Mutations at the interface of a nanobody and a glutaredoxin domain-containing protein

The target was a glutaredoxin domain-containing protein, of which the chain studied here may represent a single domain. The binding site comprised a short helical stretch and the loops around it, where hydrophobic side chains lay among several basic ones.

Target sequence: MKAVVWSKPACPYCDKAKNLLKNKGIEYEEKNIAEGHKIQDLLELVPNARTMPQIWLDGEHLGGYHELEKKLNS

Starting nanobody sequence: QVQLQESGGGLVQPGGSLRLSCAASGRTDDNPIEGWFRQAPGKGREFVASIIERFDITDYTDSVKGRFTISRDNAKNTMYLQMNNLKPEDTATYYCARGKIGYKRLREEEADHWGQGTQVTVSS

Predicted complex (target, then binder):
Amino acid sequence: MKAVVWSKPACPYCDKAKNLLKNKGIEYEEKNIAEGHKIQDLLELVPNARTMPQIWLDGEHLGGYHELEKKLNS
Amino acid sequence: QVQLQESGGGLVQPGGSLRLSCAASGRTDDNPIEGWFRQAPGKGREFVASIIERFDITDYTDSVKGRFTISRDNAKNTMYLQMNNLKPEDTATYYCARGKIGYKRLREEEADHWGQGTQVTVSS
């Protein structure tokens, strides 16, 4: 399994998502907007996004932390 | 088209507080980034603060961190800048600005709408 996590600074749910992925042994790429990633690129992928994080698992957009938690703990 | 109107400027003593407002009217974009710039006499216009309310992302220039707070009231389509512990170097004309989301901070060259400005003077 491989994930992509869009994140921002000072984001407790971003930290929770990254920790959950690490604890499950799932590799992930982080796209933190503080590190030069454009928010517009996220919005082209998910036009209705209103929160961070935004998470993909194996190419499937799950949503945020709670959706990831539900997916991984089912 | 969007029109922006600042208010709330004035004369205050050092250590005082002001709250600036920027009311937006007209058509609005789905994904705005909004912010404040300021210009002191004889100087260039500089970034103060910006907000992307959609993602709860704010950014500030270093000299105002901890003293200024940007916020938005979506029902009133109005952005605010709460300025606390004002200093003489905060004296400037303050402009609100709006653009489309790109990066975390509103850049002056990417702003597509500007207010007329409101004067803030910090003097004893």

All structures and outcomes were computed by structure prediction, and none was verified experimentally. Residues were numbered sequentially along each chain, without an antibody numbering scheme.

In the starting model, the nanobody's CDR2 placed Arg54 against the target's Pro47, Ala49 and Arg50, Phe55 among several hydrophobic residues, and Ile57 against Lys8 and Ile33. From CDR3, Ile101, Gly102 and Tyr103 met the target between Lys38 and Leu43, while Asn31 of CDR1 rested on Leu43. Each round mutated the nanobody and compared the result with the parent sequence, meaning the best design up to that point.

In round 1, Ile52Leu + Arg54Ile was predicted to weaken binding. The parent's Ile52 only grazed the target's Ile39, whereas Arg54 hydrogen-bonded to the backbone of Pro47 and Ala49 and lay against Arg50, despite their shared positive charge. An isoleucine side chain cannot donate such bonds, which may have mattered. However, the variant could not be placed reliably on the target, and the effects of the two mutations could not be separated.

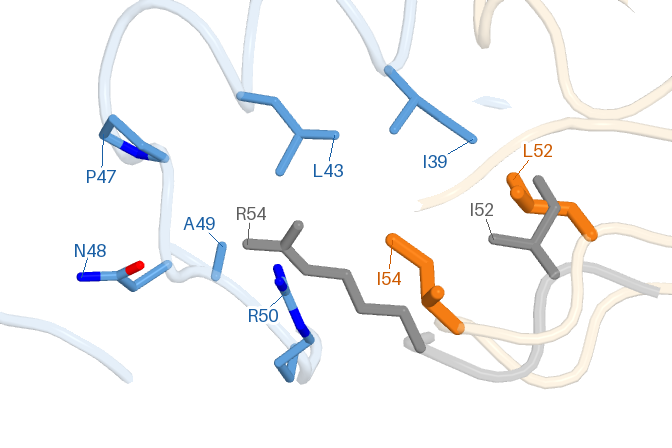
Ile52Leu + Arg54Ile near the target's Ile39, Pro47, Ala49 and Arg50, with old side chains in gray, new ones in orange and target residues in blue. Throughout, dashed lines are the polar contacts of just the one model drawn; the text goes by what most predictions agree on, which may be fewer bonds.

Round 2 introduced Gly102Leu, and predicted affinity was lower. Gly102 of CDR3 had made a backbone-to-backbone hydrogen bond with Ile39 in the target's helix. Leucine retains the atoms needed for that bond, so its particular shape may have been hard to accommodate, although no dependable model of the complex emerged to show this.

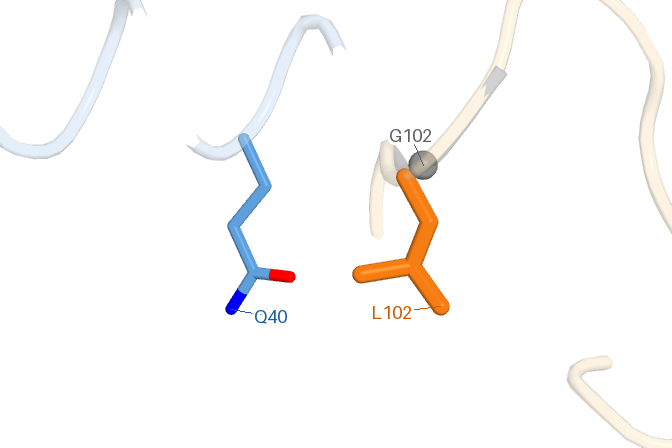
Gly102Leu beside Gln40 of the target.

The round 3 variant, Arg54Lys + Phe55Trp, was expected to be a weaker binder. Phe55 had contacted the target's Ile39, Leu42, Leu43 and the stretch from Ala49 to Met52, while its backbone bonded to Lys8. Tryptophan may have been too large for this space, and lysine keeps the charge of arginine but lacks its broad hydrogen-bonding group. With the binding position uncertain, either mutation could have been responsible.

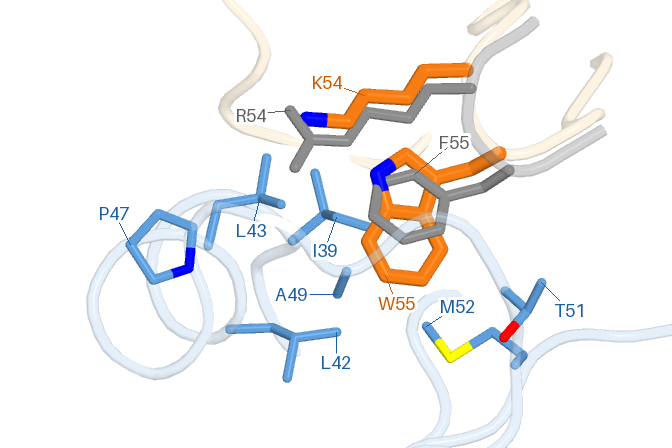
Arg54Lys + Phe55Trp with the target's Leu43, Pro47, Ala49 and Met52.

Ile57Trp, in round 4, was expected to reduce affinity. The isoleucine had rested on the target's Lys8 and Ile33, and its replacement left no well-defined complex. One possible reason was that the fused rings of tryptophan needed more room than these loops offered.

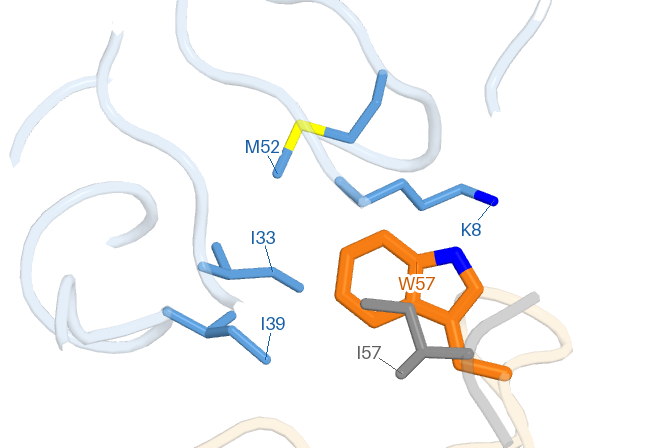
Ile57Trp near the target's Lys8 and Ile33.

In round 5, Tyr103Lys lowered predicted affinity. The nanobody's tyrosine had lain against the target's Lys38, a pairing in which an aromatic ring can cover the hydrocarbon part of a lysine. The mutation removed the ring and introduced a like charge. Both changes were plausibly unfavorable, though the variant's placement was too uncertain to confirm either.

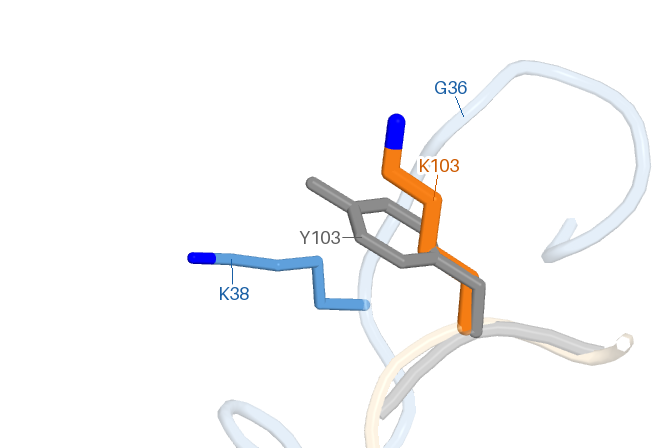
Tyr103Lys alongside the target's Gly36 and Lys38.

Round 6 combined Asn31Tyr + Gly102Leu, which was predicted to weaken binding. The parent's contacts at these positions, Asn31 with the target's Leu43 and Gly102 with Ile39, gave way to an unresolved interface. Gly102Leu had behaved this way alone, so the result showed only that Tyr31 did not rescue it.

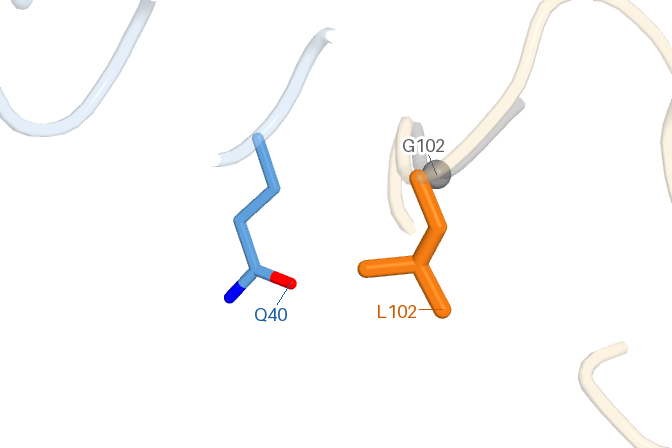
Gly102Leu with the target's Gln40.

With Asp56Glu in round 7, predicted affinity was essentially unchanged. Both acidic side chains made only marginal contact with the target's Lys8, so the extra length of glutamate did not appear to yield a salt bridge. The nanobody's Lys104 gained contact with Ala34 without evident benefit, and the parent sequence was retained.

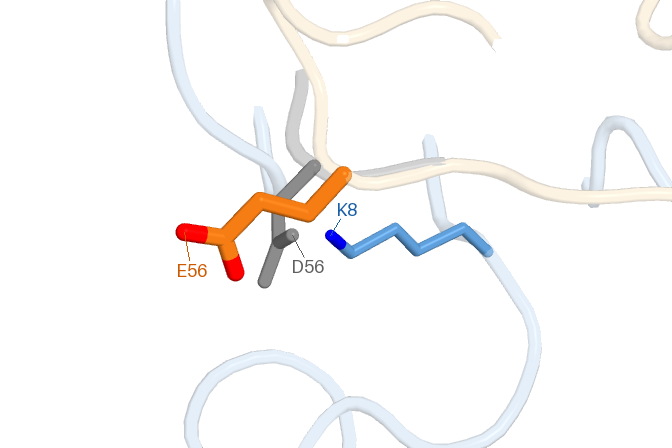
Asp56Glu next to the target's Lys8.

Round 8 tested Asp56Phe, giving a variant expected to bind more weakly. No trustworthy complex was obtained, and the slight contact of Asp56 with the target's Lys8 did little to explain why. Since glutamate had been tolerated, the position may have preferred an acidic or polar group to a hydrophobic ring.

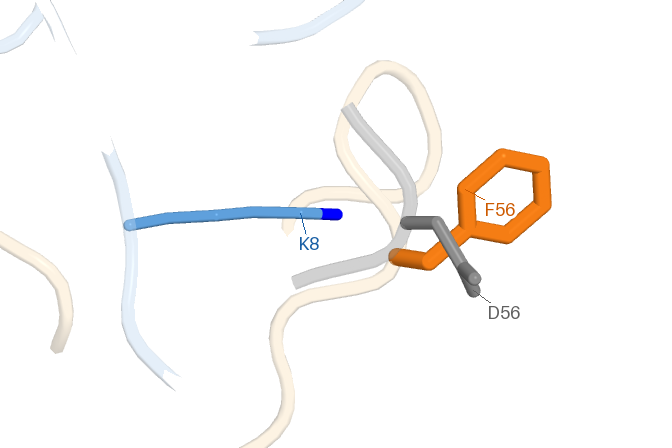
Asp56Phe and the neighboring target residue Lys8.

Ile52Met followed in round 9 and was expected to reduce affinity. Ile52 had scarcely reached the target's Ile39, yet methionine left the nanobody without a settled position. The contacts did not account for this. Isoleucine may have helped to hold CDR2 in shape, which would also fit the result with leucine in round 1.

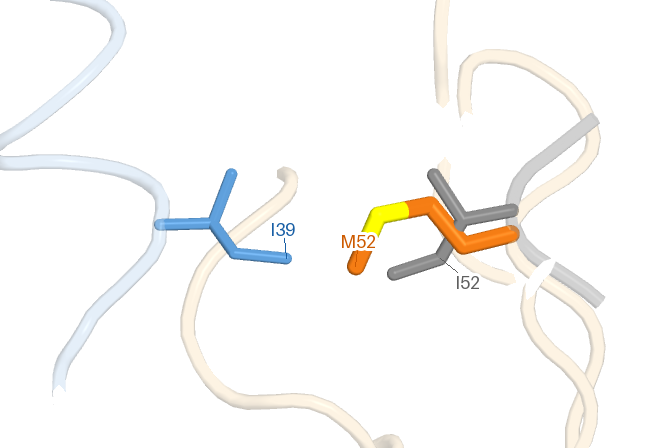
Ile52Met near Ile39 of the target.

In round 10, Gly102Ile was predicted to strengthen binding. Ile102 kept the backbone hydrogen bond to the target's Ile39, added one to Gln40, and laid its side chain against Lys38 and Gln40. The contrast with leucine, its isomer, suggested that shape mattered more than hydrophobicity alone. Isoleucine branches next to the backbone and favors extended conformations, which may have suited this bonding pattern. The variant became the parent sequence.

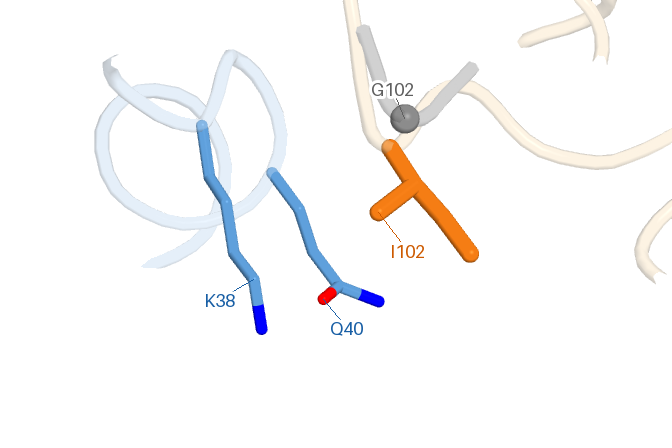
Gly102Ile with the target's Lys38 and Gln40.

For Arg54Tyr + Phe55Met, in round 11, predicted affinity was lower than that of the new parent. Tyr54 still touched the target's Arg50 but lost the hydrogen bonds to Pro47 and Ala49. Met55 retained only Ile39, giving up the bond to Lys8 and the contacts with Leu43 and Ala49 through Met52. A flexible chain appeared to be a poor substitute for the ring, although both mutations may have contributed.

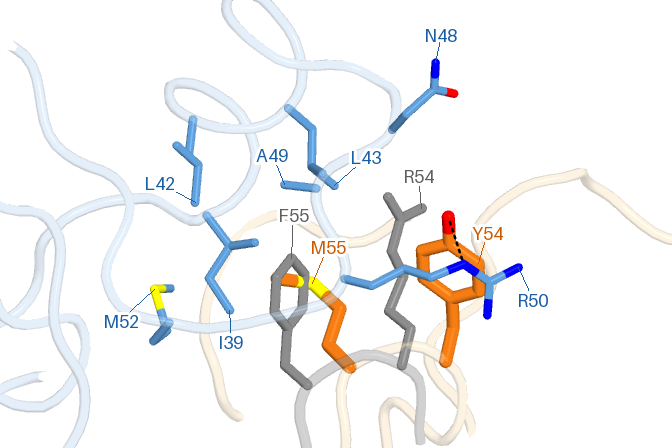
Arg54Tyr + Phe55Met among the target's Ile39, Leu43, Ala49, Arg50 and Met52.

Round 12 introduced Ile57Phe + Lys104Ser, which was expected to enhance affinity greatly. In the parent, Ile57 touched only the target's Ile33, whereas Phe57 spread across Pro9, Ile33 and Ala34, a nonpolar surface well suited to a single flat ring. Lys104 had lain on Ile33 and Ala34, and Ser104 instead hydrogen-bonded to the backbone of Ile33, perhaps also leaving room for the phenylalanine.

Elsewhere, the nanobody's Tyr103 gained contact with the target's His37, while Phe55 lost contact with Ile39 and the Ile102 side chain with Gln40. Neither mutation was tested alone, so the predicted gain belonged to the pair. Both were carried into the parent sequence.

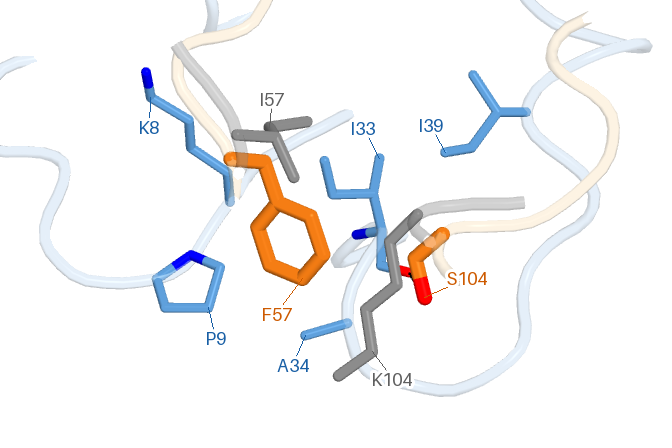
Ile57Phe + Lys104Ser by the target's Pro9, Ile33 and Ala34.

Asn31Phe, in round 13, made no appreciable difference to predicted affinity. Asn31 by now only brushed the target's Pro47. Phe31 lay against Arg50, and the nanobody's Arg54 gained contact with Leu43, but these additions apparently contributed little. The mutation was not kept.

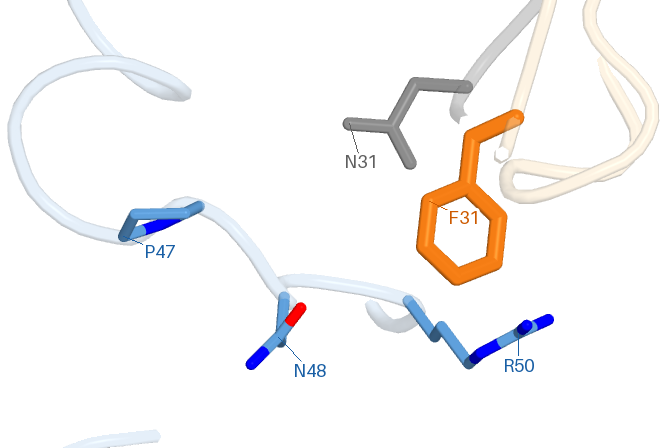
Asn31Phe near the target's Pro47, Asn48 and Arg50.

The round 14 variant carried Arg54Tyr + Ile101Val and was expected to be a weaker binder. Val101 preserved isoleucine's contacts with the target's Ile39 and Leu43, and Tyr103 gained one with Gly36. Tyr54 leaned on Arg50 and removed the pairing of like charges, but again lacked the bonds to Pro47 and Ala49. Their loss was the likelier cause, though a cost from the smaller valine could not be excluded.

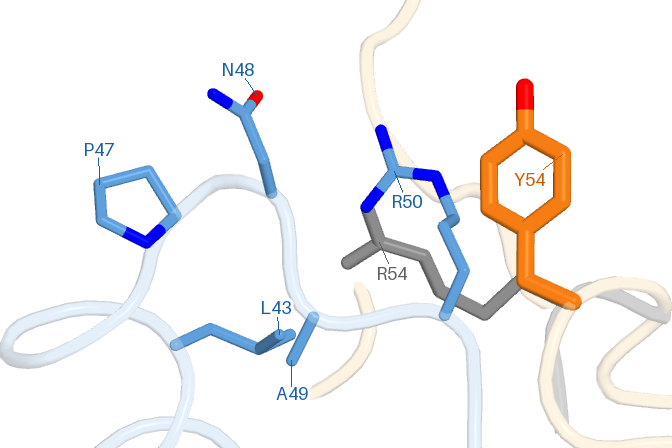
Arg54Tyr with the target's Pro47, Ala49 and Arg50.

In round 15, Phe55Ile was predicted to weaken binding substantially. Ile55 kept the backbone bond to the target's Lys8 and the contact with Arg50, but no longer reached Leu43, Ala49 or Met52. The nanobody's Phe57 also lost Ala34. New contacts from Arg54 to Leu43, Asp56 to Lys8 and Ser104 to Ile33 did not compensate. As a single mutation, this indicated that hydrophobic character was insufficient and that the reach and flat shape of phenylalanine probably mattered.

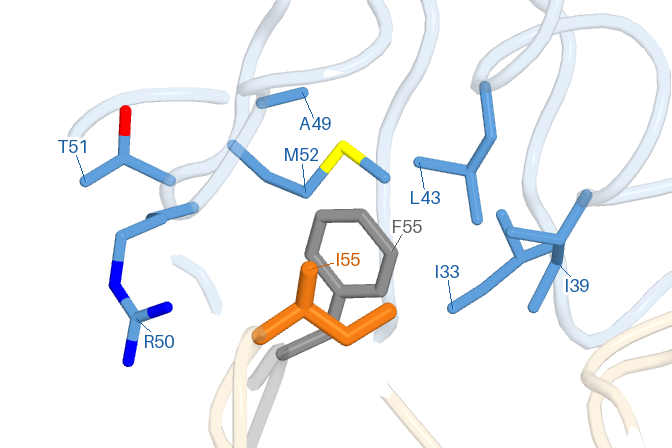
Phe55Ile amid the target's Leu43, Ala49, Arg50 and Met52.

Round 16 tested Phe57Gly, and predicted affinity was much lower. Phe57 had covered the target's Pro9, Ile33 and Ala34, whereas glycine made no persistent contact. The result supported an important role for this packing, although glycine may also have loosened CDR2.

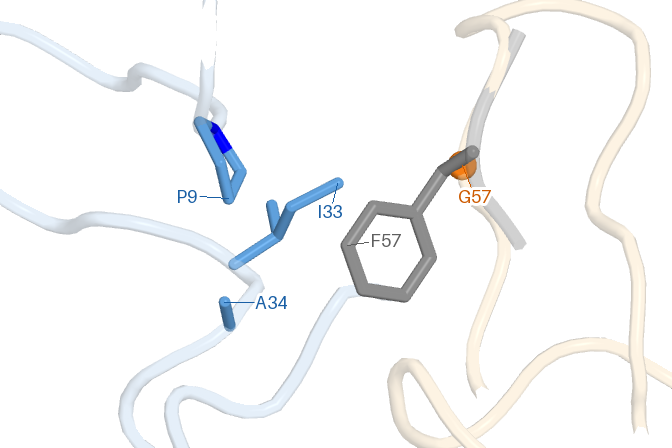
Phe57Gly near the target's Pro9, Ile33 and Ala34.

Arg54Ile + Ser104Tyr, in round 17, was expected to reduce affinity sharply. Ile54 touched the target's Arg50 without bonding to Pro47 or Ala49, and Tyr104 lay on Ile33 and Ala34 in place of serine's hydrogen bond. The nanobody's Phe57 lost Ala34, suggesting competition between the rings, and Tyr103 lost His37, while Phe55 regained Ile39 and Ile102 regained Gln40. Both mutations exchanged hydrogen bonds for packing, and their individual costs remained unknown.

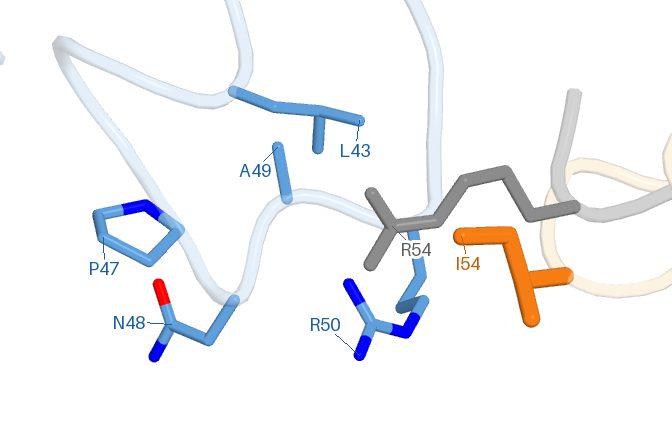
Arg54Ile beside the target's Pro47, Ala49 and Arg50.

The best design overall was that of round 12, which carried Ile57Phe + Gly102Ile + Lys104Ser. Its interface was modelled with confidence, and it was expected to be a far stronger binder than the starting nanobody.

Final nanobody sequence: QVQLQESGGGLVQPGGSLRLSCAASGRTDDNPIEGWFRQAPGKGREFVASIIERFDFTDYTDSVKGRFTISRDNAKNTMYLQMNNLKPEDTATYYCARGKIIYSRLREEEADHWGQGTQVTVSS

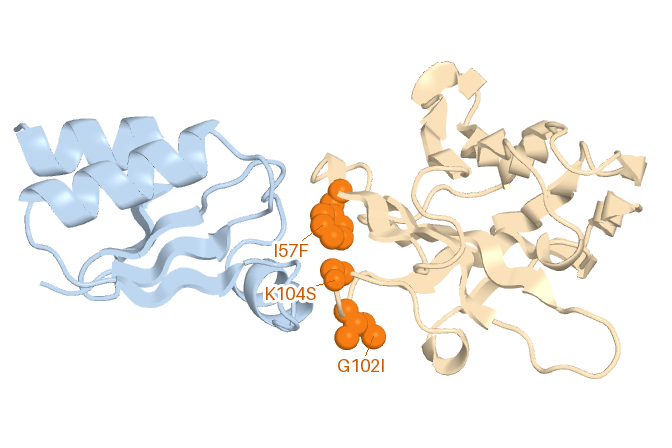
The whole final complex, with the target in pale blue, the nanobody in pale orange and the side chains that differ from the start as orange spheres.

Taken together, the predictions favored a binder that covered two nonpolar patches with single aromatic rings and hydrogen-bonded to the target's backbone around them. In CDR2, this meant Phe55 against the target's Leu43, Ala49, Arg50 and Met52, and Phe57 across Pro9, Ile33 and Ala34. Arg54 supplied bonds to Pro47 and Ala49. Despite the nearby charge of Arg50, every variant replacing it had lower predicted affinity, although each also carried a second mutation.

In CDR3, the favored arrangement had the aliphatic Ile101 on the target's Ile39 and Leu43, the β-branched Ile102 bonding through its backbone to Ile39 and Gln40, and the aromatic Tyr103 against His37 and Lys38. With Phe57 present, a small polar residue at position 104 appeared to suit the backbone of Ile33.

The predictions argued against isoleucine at position 55, tryptophan or glycine at 57, leucine at 102, lysine at 103, phenylalanine at 56 and methionine at 52. Methionine or tryptophan at 55 and tyrosine at 104 were also disfavored, on the less direct evidence of paired mutations. Glutamate at 56 and phenylalanine at 31 were tolerated but offered no predicted advantage.